Client: Which surface of the target, a nuclear transport factor 2 family protein from Actinomycetota, does the binder cover?

Consultant: It lies across strands near the end of the chain, an adjoining helix and a loop, where arginines mingle with hydrophobic side chains. All structures and effects on binding here are computed, so they are presumably reasonable guesses rather than measurements.

Client: The target sequence is: MEVWELAAREEIRTLLATYAHGVDRGRFREVAELFVPDGILELGNRAAASGRDAIRAFLGDVDAPERDTPSLAYIRHHVSSIVIELHSRTSARAESYFFVLTDRGPDHWGRYRDDLVSQDGVWRFARRRARTDGAAPGSWAYRRGRPG

The starting binder, 68 residues long and the first parent sequence, is: DDDEGLQVPETPEEVAEYREWFDAAVAEAKKKGMPENIIKAFEEDANTGDPKDLASALFDLIDAIFGV

Here is the predicted structure of the unmutated complex.
């Protein structure tokens, strides 16, 4: 493994972690800047936010989870099982699992699929797709089944 | 396949629970200002009569609400 490959893999892992911390804290402008200017956040199979302004606006319109959910004290996206495929010095793909916890325990889980590019030595998302595979009954995220 | 691992309701009771979940998610999306044409697209995805489509649409809509 060459030094540039090791550095790229580390920077990509940092990018994935920075996204998770950003969404957990409602720092949606900073999250949008993790994408290239024309980057795409895929929102399920029917919607996408294209470009930083659209990504920020969409994330901000959803509000910070901790402010808008009754009794929610915090949310944590845990990202793990990260597989990175370097295609070149400037292009990569990553796949990972996410597992979300709140103050109510396990909430929802799924996968990320990411297309990544390096521009001026900085790795960013060209495209991110989140795919939720399941959720806990009564989870905060889905606002169903709350007692009372 | 892209649906590998998807949590799908198996009983009529579970399907009814997922429907209630989906309707609550739609209400939240409206409250947060999601465009009506996007909401309608999610509703169409959920209303095919197949429980797998309901589950897929539900979790896709949840993803769109939280911006994961």
């Amino acid at each position: 493994m060459e030094v540039w490959e090791l550095a790229a893999r580390e920077e990509i892992r940092t990018l994935l972690a920075t996204y998770a911390h950003g969404v957990d804290r409602g720092r949606f402008r900073e999250v949008a800047e993790l994408f290239v200017p024309d980057g795409i956040l895929e929102l399920g199979n029917r919607a996408a936010a294209s470009g930083r302004d659209a990504i920020r606006a969409f994330l901000g319109d959803v509000d910070a989870p901790e402010r808008d959910t009754p009794s929610l004290a915090y949310i944590r996206h845990h990202v793990s099982s990260i597989v990175i495929e370097l295609h070149s010095r400037t292009s990569a793909r990553a796949e990972s699992y996410f597992f979300v916890l709140t103050d109510r325990g396990p909430d929802h889980w799924g996968r990320y699929r990411d297309d990544l590019v390096s521009q001026d030595g900085v790795w960013r998302f060209a495209r991110r797709r989140a795919r939720t595979d399941g959720a806990a009954p009564g989870s905060w995220a889905y606002r169903r089944g709350r007692p009372g | 396949d892209d649906d590998e691992g998807l949590q799908v309701p198996e009983t009529p009771e579970e399907v009814a629970e997922y429907r209630e979940w989906f309707d609550a998610a739609v209400a939240e999306a409206k409250k947060k200002g999601m465009p009506e044409n996007i909401i309608k697209a999610f509703e169409e995805d959920a209303n095919t009569g197949d429980p797998k489509d309901l589950a897929s649409a539900l979790f896709d809509l949840i993803d769109a609400i939280f911006g994961v």

Binder Phe59, in helix 3, rests on target Thr132, Asp133 and Gly134. If p.Phe59Lys were built, would it beat the parent sequence?

Consultant: Probably not; it is predicted to fall short. No reliable pose emerges. A flexible, charged lysine likely cannot replace a flat ring lying along that strand.

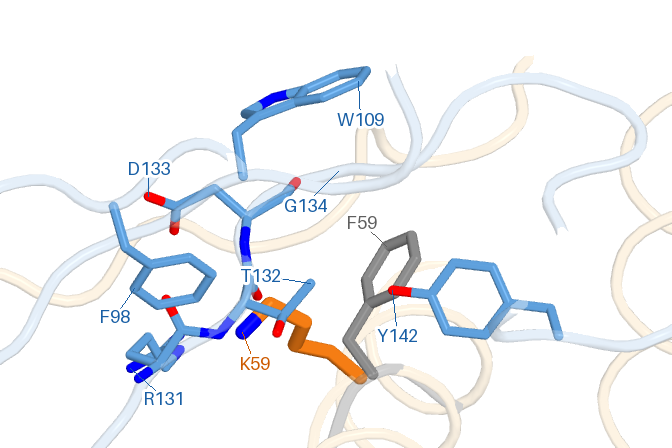
p.Phe59Lys, laid onto the parent's pose near Thr132, Asp133 and Gly134, with the old side chain gray, the new one orange and target residues blue. Here and below, any dashes link polar atoms that lie close in one sampled model; a bond that most other predictions lack is treated as absent in the text.

Client: Binder Lys32, in helix 1, only grazes target Asp61, Val62 and Arg143. Does p.Lys32Asn make the binder less sticky?

Consultant: Yes, predicted binding weakens, and the placement becomes uncertain. Such light contacts hardly explain that, though asparagine lacks the positive charge and suits a helix less well.

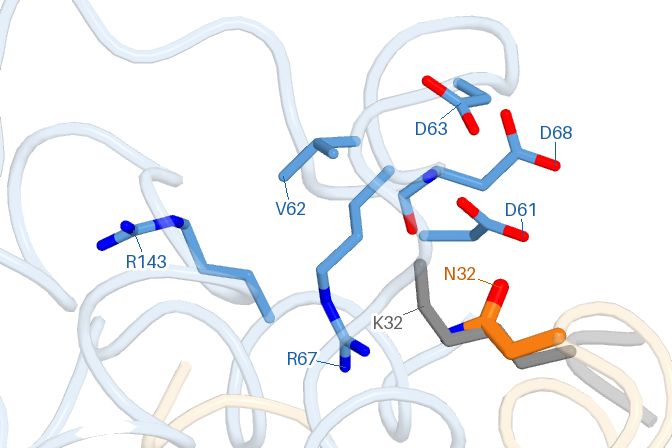
p.Lys32Asn near target Asp61, Val62 and Arg143.

Client: Is p.Phe59Leu, replacing the ring on target Thr132 to Gly134, harmful or helpful?

Consultant: Very harmful in the prediction, with no convincing arrangement of the complex. Since leucine and lysine both lose, the site seems to need the broad aromatic face, and hydrophobicity alone is insufficient.

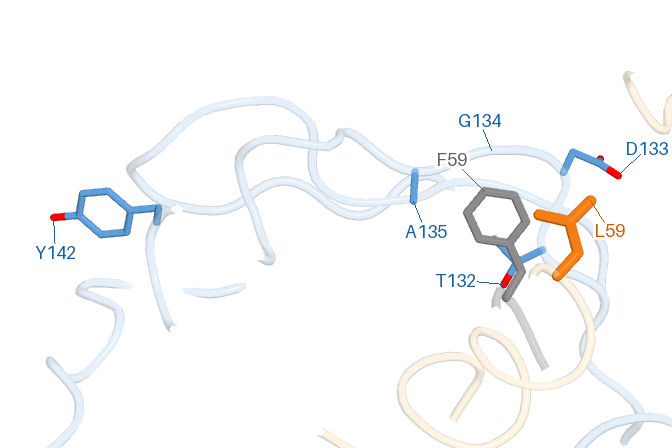
p.Phe59Leu near target Thr132, Asp133 and Gly134.

Client: Binder Gln7, in the opening loop, pairs backbones with target Asp133, touches Gly134 and hydrogen-bonds to the Ala135 backbone. Would p.Gln7Val beat the parent sequence?

Consultant: Probably not; it is expected to bind less well, and its pose is unresolved. Valine's side chain cannot hydrogen-bond, which may loosen this loop.

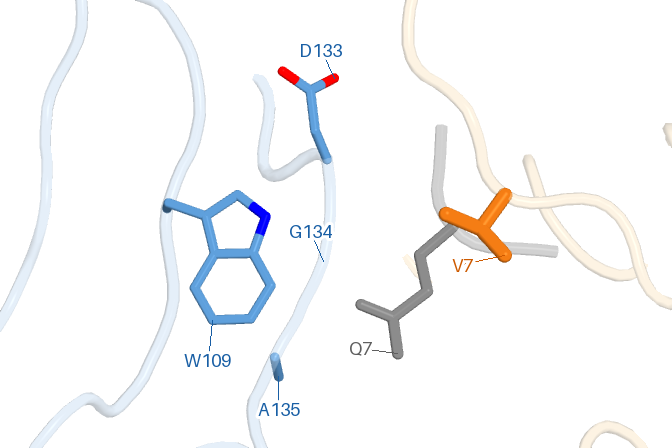
p.Gln7Val near target Asp133, Gly134 and Ala135.

Client: Binder Glu4, in the same loop, just brushes target Arg111 and Asp133. Does p.Glu4His reduce stickiness?

Consultant: No, the modelled mutant is about equally sticky, so it is not kept. Histidine brushes the same residues, suggesting a peripheral position, although the binder shifts and loses contacts with target Tyr142, Arg143 and Arg144.

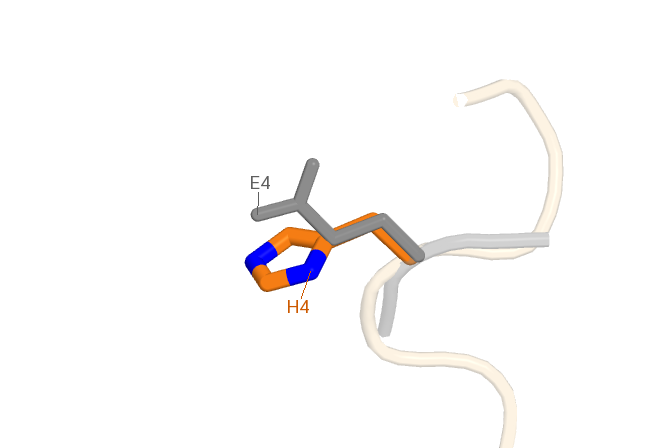
p.Glu4His, with no target residue close enough to draw.

Client: Binder Asp63, in helix 3, sits against target Thr132, hydrogen-bonding to its side chain and backbone. Does p.Asp63Lys harm or help?

Consultant: It is predicted to harm, leaving no trustworthy pose. A long, positive side chain is probably unwelcome beside the hydrophobic residues there.

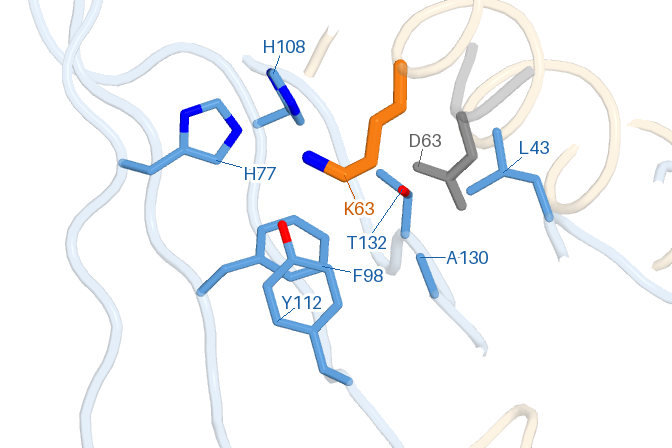
p.Asp63Lys near target Leu43, Phe98, Ala130 and Thr132.

Client: Would p.Asp63Trp, at that same hydrogen-bonding partner of target Thr132, beat the parent sequence?

Consultant: Most likely, yes; predicted binding improves, and this mutant becomes the parent sequence. Tryptophan nestles against target Leu41, Leu43, Phe98, Ala130 and Thr132. The binder shifts, bringing its Met34 and Ile38 onto target Phe58 while losing a salt bridge to Arg143. This hydrophobic patch apparently prefers an uncharged neighbour.

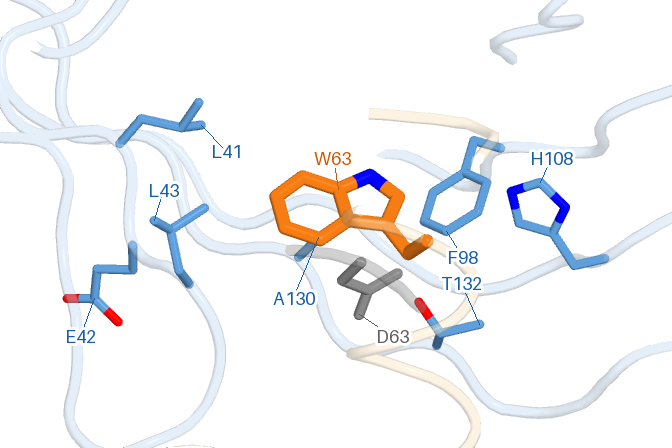
p.Asp63Trp near target Leu41, Leu43, Phe98, Ala130 and Thr132.

Client: Binder Gly67, near the chain's end, hydrogen-bonds through its backbone to target His77. Is p.Gly67Lys less sticky?

Consultant: Yes, by prediction. Lysine lies against target Phe28, but the His77 bond disappears and contacts along binder helix 2 rearrange. The tail may need glycine's flexibility.

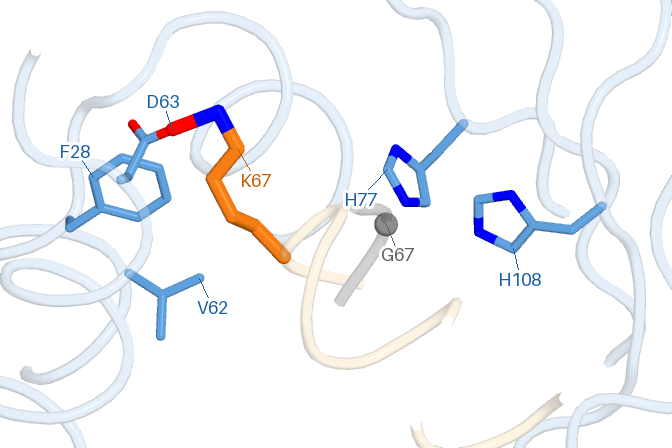
p.Gly67Lys near target Phe28 and His77.

Client: Binder Phe42, in helix 2, leans on target Leu43 and Gly44. Is p.Phe42Leu harmful or helpful?

Consultant: Harmful, as modelled. Leucine scarcely reaches target Leu43 and Arg46, the pose moves, and binder Met34 leaves target Phe58. The larger ring probably fills space that steadies this helix.

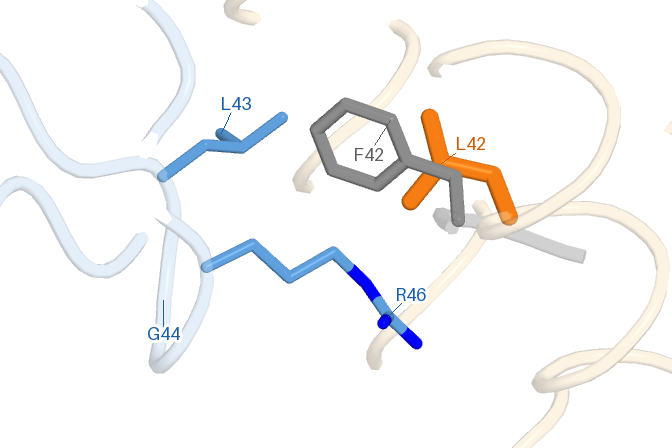
p.Phe42Leu near target Leu43, Gly44 and Arg46.

Client: Binder Asp45, also in helix 2, lies against target Asn45 and Arg46, hydrogen-bonding to the former's backbone and forming a salt bridge with the latter. Would p.Asp45Glu outdo the parent sequence?

Consultant: Most likely, yes; it is predicted to bind better and is carried forward. Glutamate touches both residues and hydrogen-bonds to the side chain of target Asn45, as binder Ser56 now does too. Salt bridges to Arg46 from binder positions 44 and 45 are lost, so the gain plausibly comes from reach rather than charge pairing.

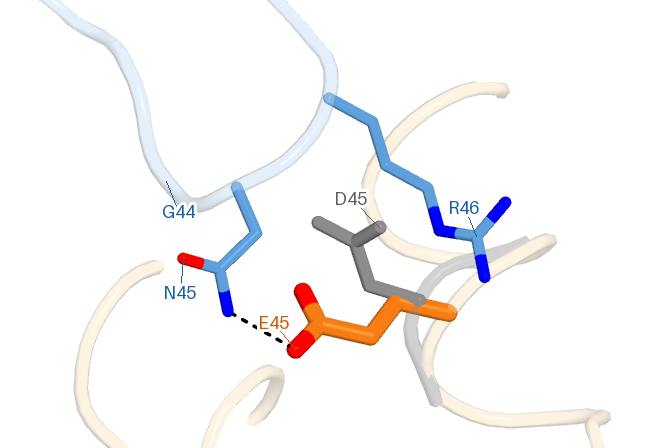
p.Asp45Glu near target Asn45 and Arg46.

Client: Binder Trp21, in helix 1, covers target Ala135, Ala136 and Pro137. Does p.Trp21Leu lower stickiness?

Consultant: Yes, predicted binding drops sharply, and no dependable pose remains. Leucine is probably too small to cover this stretch of short side chains.

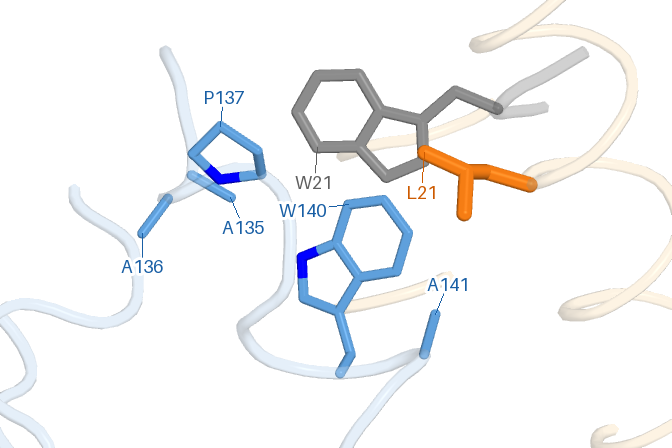
p.Trp21Leu near target Ala135, Ala136 and Pro137.

Client: Binder Trp63 contacts target Leu41, Glu42, Leu43, Phe98, Ala130 and Thr132. Is p.Trp63Gly harmful or helpful?

Consultant: Very helpful in the prediction, giving a new parent sequence. Glycine itself only skims target His108 and Thr132. The binder resettles, with its Pro35 arriving on target Ala57 and Phe58 and its Gln7 losing the backbone pairing with Asp133. In this pose, binder Val68 occupies the Leu41, Leu43 and Ala130 patch. My inference is that tryptophan improves on a charged residue, but having no side chain lets the whole binder seat better.

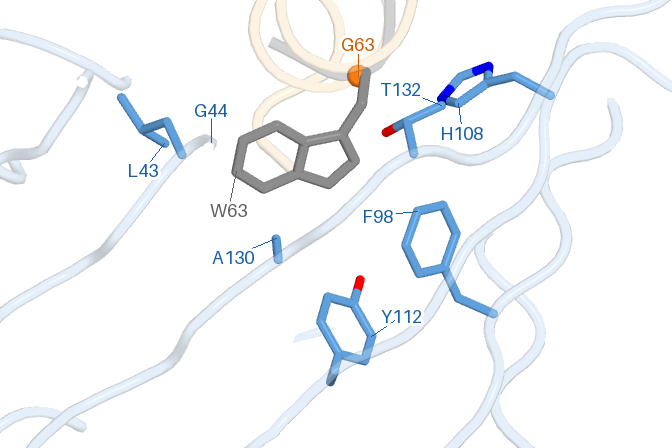
p.Trp63Gly near target Leu43, Phe98, His108 and Thr132.

Client: Binder Ala41, in helix 2, sits against target Arg46 and Ala47. Would p.Ala41Tyr beat the parent sequence?

Consultant: Probably not; it is predicted to fall far short. Tyrosine touches the same residues, so the contacts do not explain the loss. Crowding is one possibility.

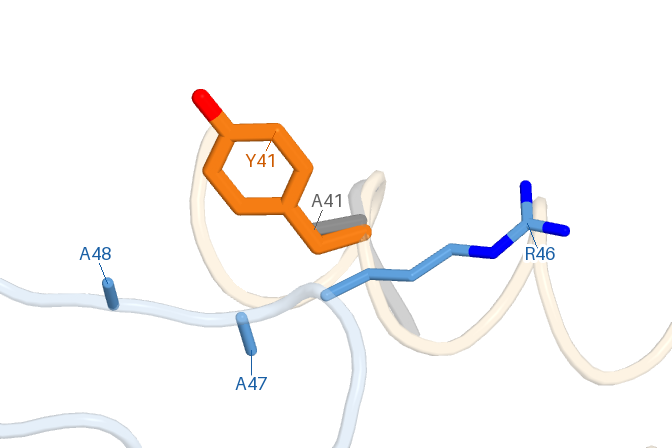
p.Ala41Tyr near target Arg46 and Ala47.

Client: Binder Glu45 hydrogen-bonds to target Asn45 and rests against it and Arg46. Is p.Glu45Ser less sticky?

Consultant: Yes, much less, as computed. Serine keeps Arg46 but loses target Asn45, and binder Ala41 and Phe42 change their contacts. Together with the aspartate result, this suggests that the position needs glutamate's length.

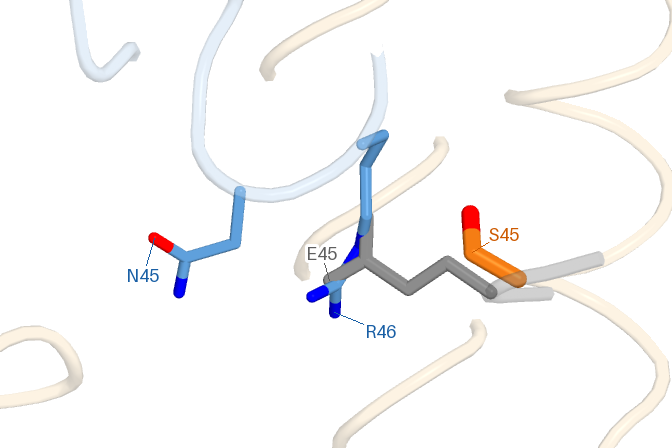
p.Glu45Ser near target Asn45 and Arg46.

Client: Binder Met34, in the loop after helix 1, lies on target Phe58. Does p.Met34Tyr harm or help?

Consultant: It is expected to harm greatly. Tyrosine touches target Phe58 and Gly60, and binder Gln7 regains its pairing with Asp133, but binder Pro35 comes off Phe58 and Asp2 loses its salt bridge to Arg131. A rigid ring may disturb a fit that pliable methionine allows.

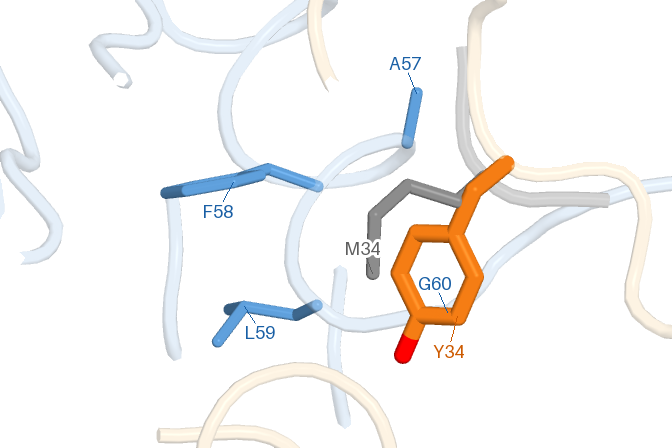
p.Met34Tyr near target Phe58 and Gly60.

Client: Binder Trp21 now meets target Ala135 and Gly145. Would p.Trp21Phe surpass the parent sequence?

Consultant: Probably not; predicted binding is weaker. Phenylalanine lands on target Trp140 instead, the binder shifts, and its Phe59 loses a backbone hydrogen bond to Thr132. As with leucine, a smaller side chain seems unable to hold tryptophan's place.

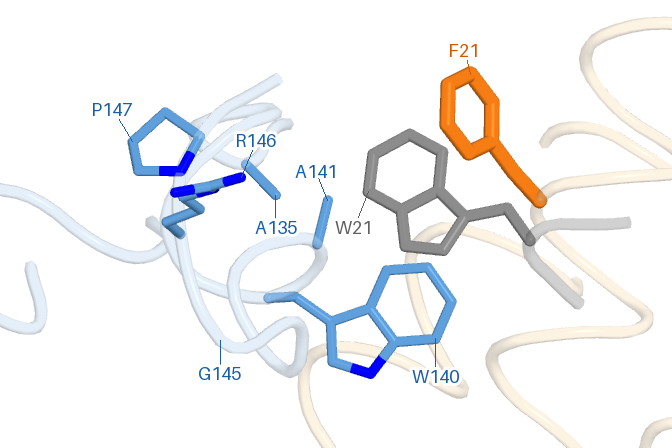
p.Trp21Phe near target Ala135, Trp140 and Gly145.

Client: Binder Asp60, in helix 3, touches target Gly44, forms a salt bridge with Arg131 and hydrogen-bonds to the Thr132 backbone. Does p.Asp60Leu reduce stickiness?

Consultant: Yes, steeply in the prediction, and the binder has no clear placement. Leucine can make neither polar interaction, which likely accounts for it.

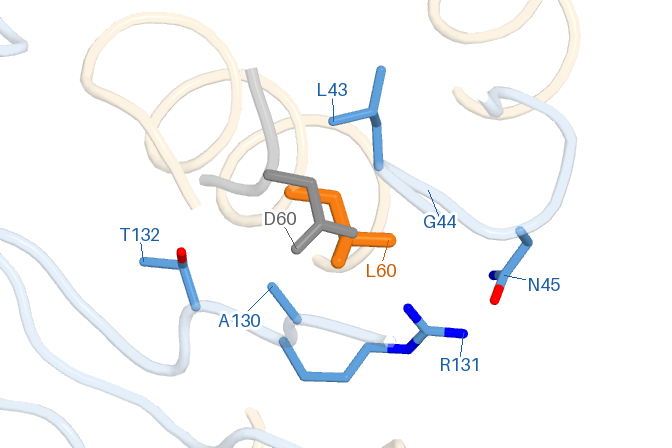
p.Asp60Leu near target Gly44, Arg131 and Thr132.

Client: Is p.Asp60Thr, at that same partner of target Arg131 and Thr132, harmful or helpful?

Consultant: Very harmful, as modelled. Threonine only rests on target Leu43, and binder Ser56 loses its hydrogen bonds to target Asn45 and Arg131. A hydroxyl apparently cannot stand in for the carboxylate organising this polar cluster.

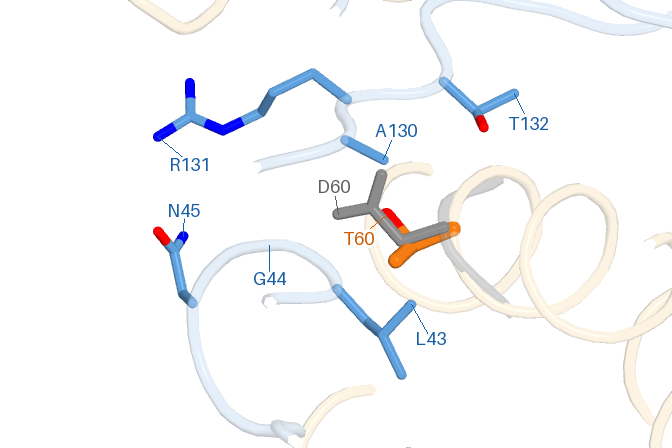
p.Asp60Thr near target Leu43, Asn45, Arg131 and Thr132.

Client: Which design is best overall?

Consultant: The one carrying p.Asp45Glu and p.Asp63Gly, the latter reached by way of tryptophan. It is predicted to bind far better than the start, with a confidently modelled interface.

Its sequence is: DDDEGLQVPETPEEVAEYREWFDAAVAEAKKKGMPENIIKAFEEEANTGDPKDLASALFDLIGAIFGV

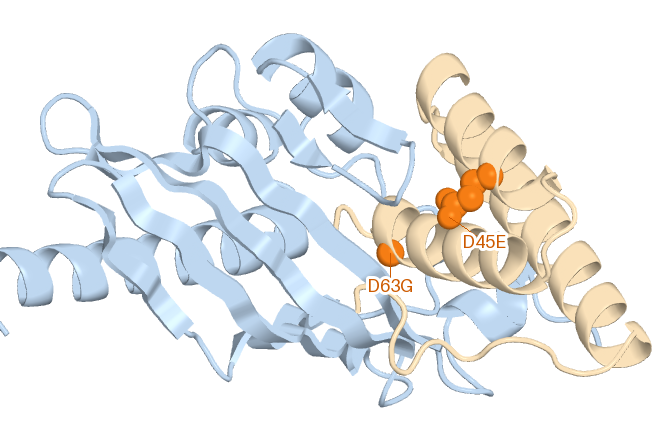
The final complex, with the target pale blue, the binder pale orange and side chains that differ from the start as orange spheres.

Client: So what does this target want from a binder?

Consultant: The predictions favor large aromatic faces over the target's Thr132 to Ala135 stretch, supplied by binder Phe59 and Trp21. They favor binder Phe42 against target Leu43, and flexible Met34 with Pro35 and Ile38 around target Phe58. Binder Phe66 on target Trp140 and Val68 on the Leu41 patch also contribute contacts, though no mutant tests them.

Among polar positions, they favor binder Asp60 paired with target Arg131, and Glu45 long enough to reach the side chain of target Asn45. Binder Asp2 and Asp3 complement the target's strand arginines, while position 4 tolerates histidine.

They favor little bulk elsewhere in the binder, with glycine at 63 and 67 and alanine at 41. The changes to avoid, by prediction, are shrinking the aromatics at 21, 42 and 59, removing the acids at 45 and 60, placing tyrosine at 34 or 41, and putting a charge at 63 beside the target's hydrophobic patch.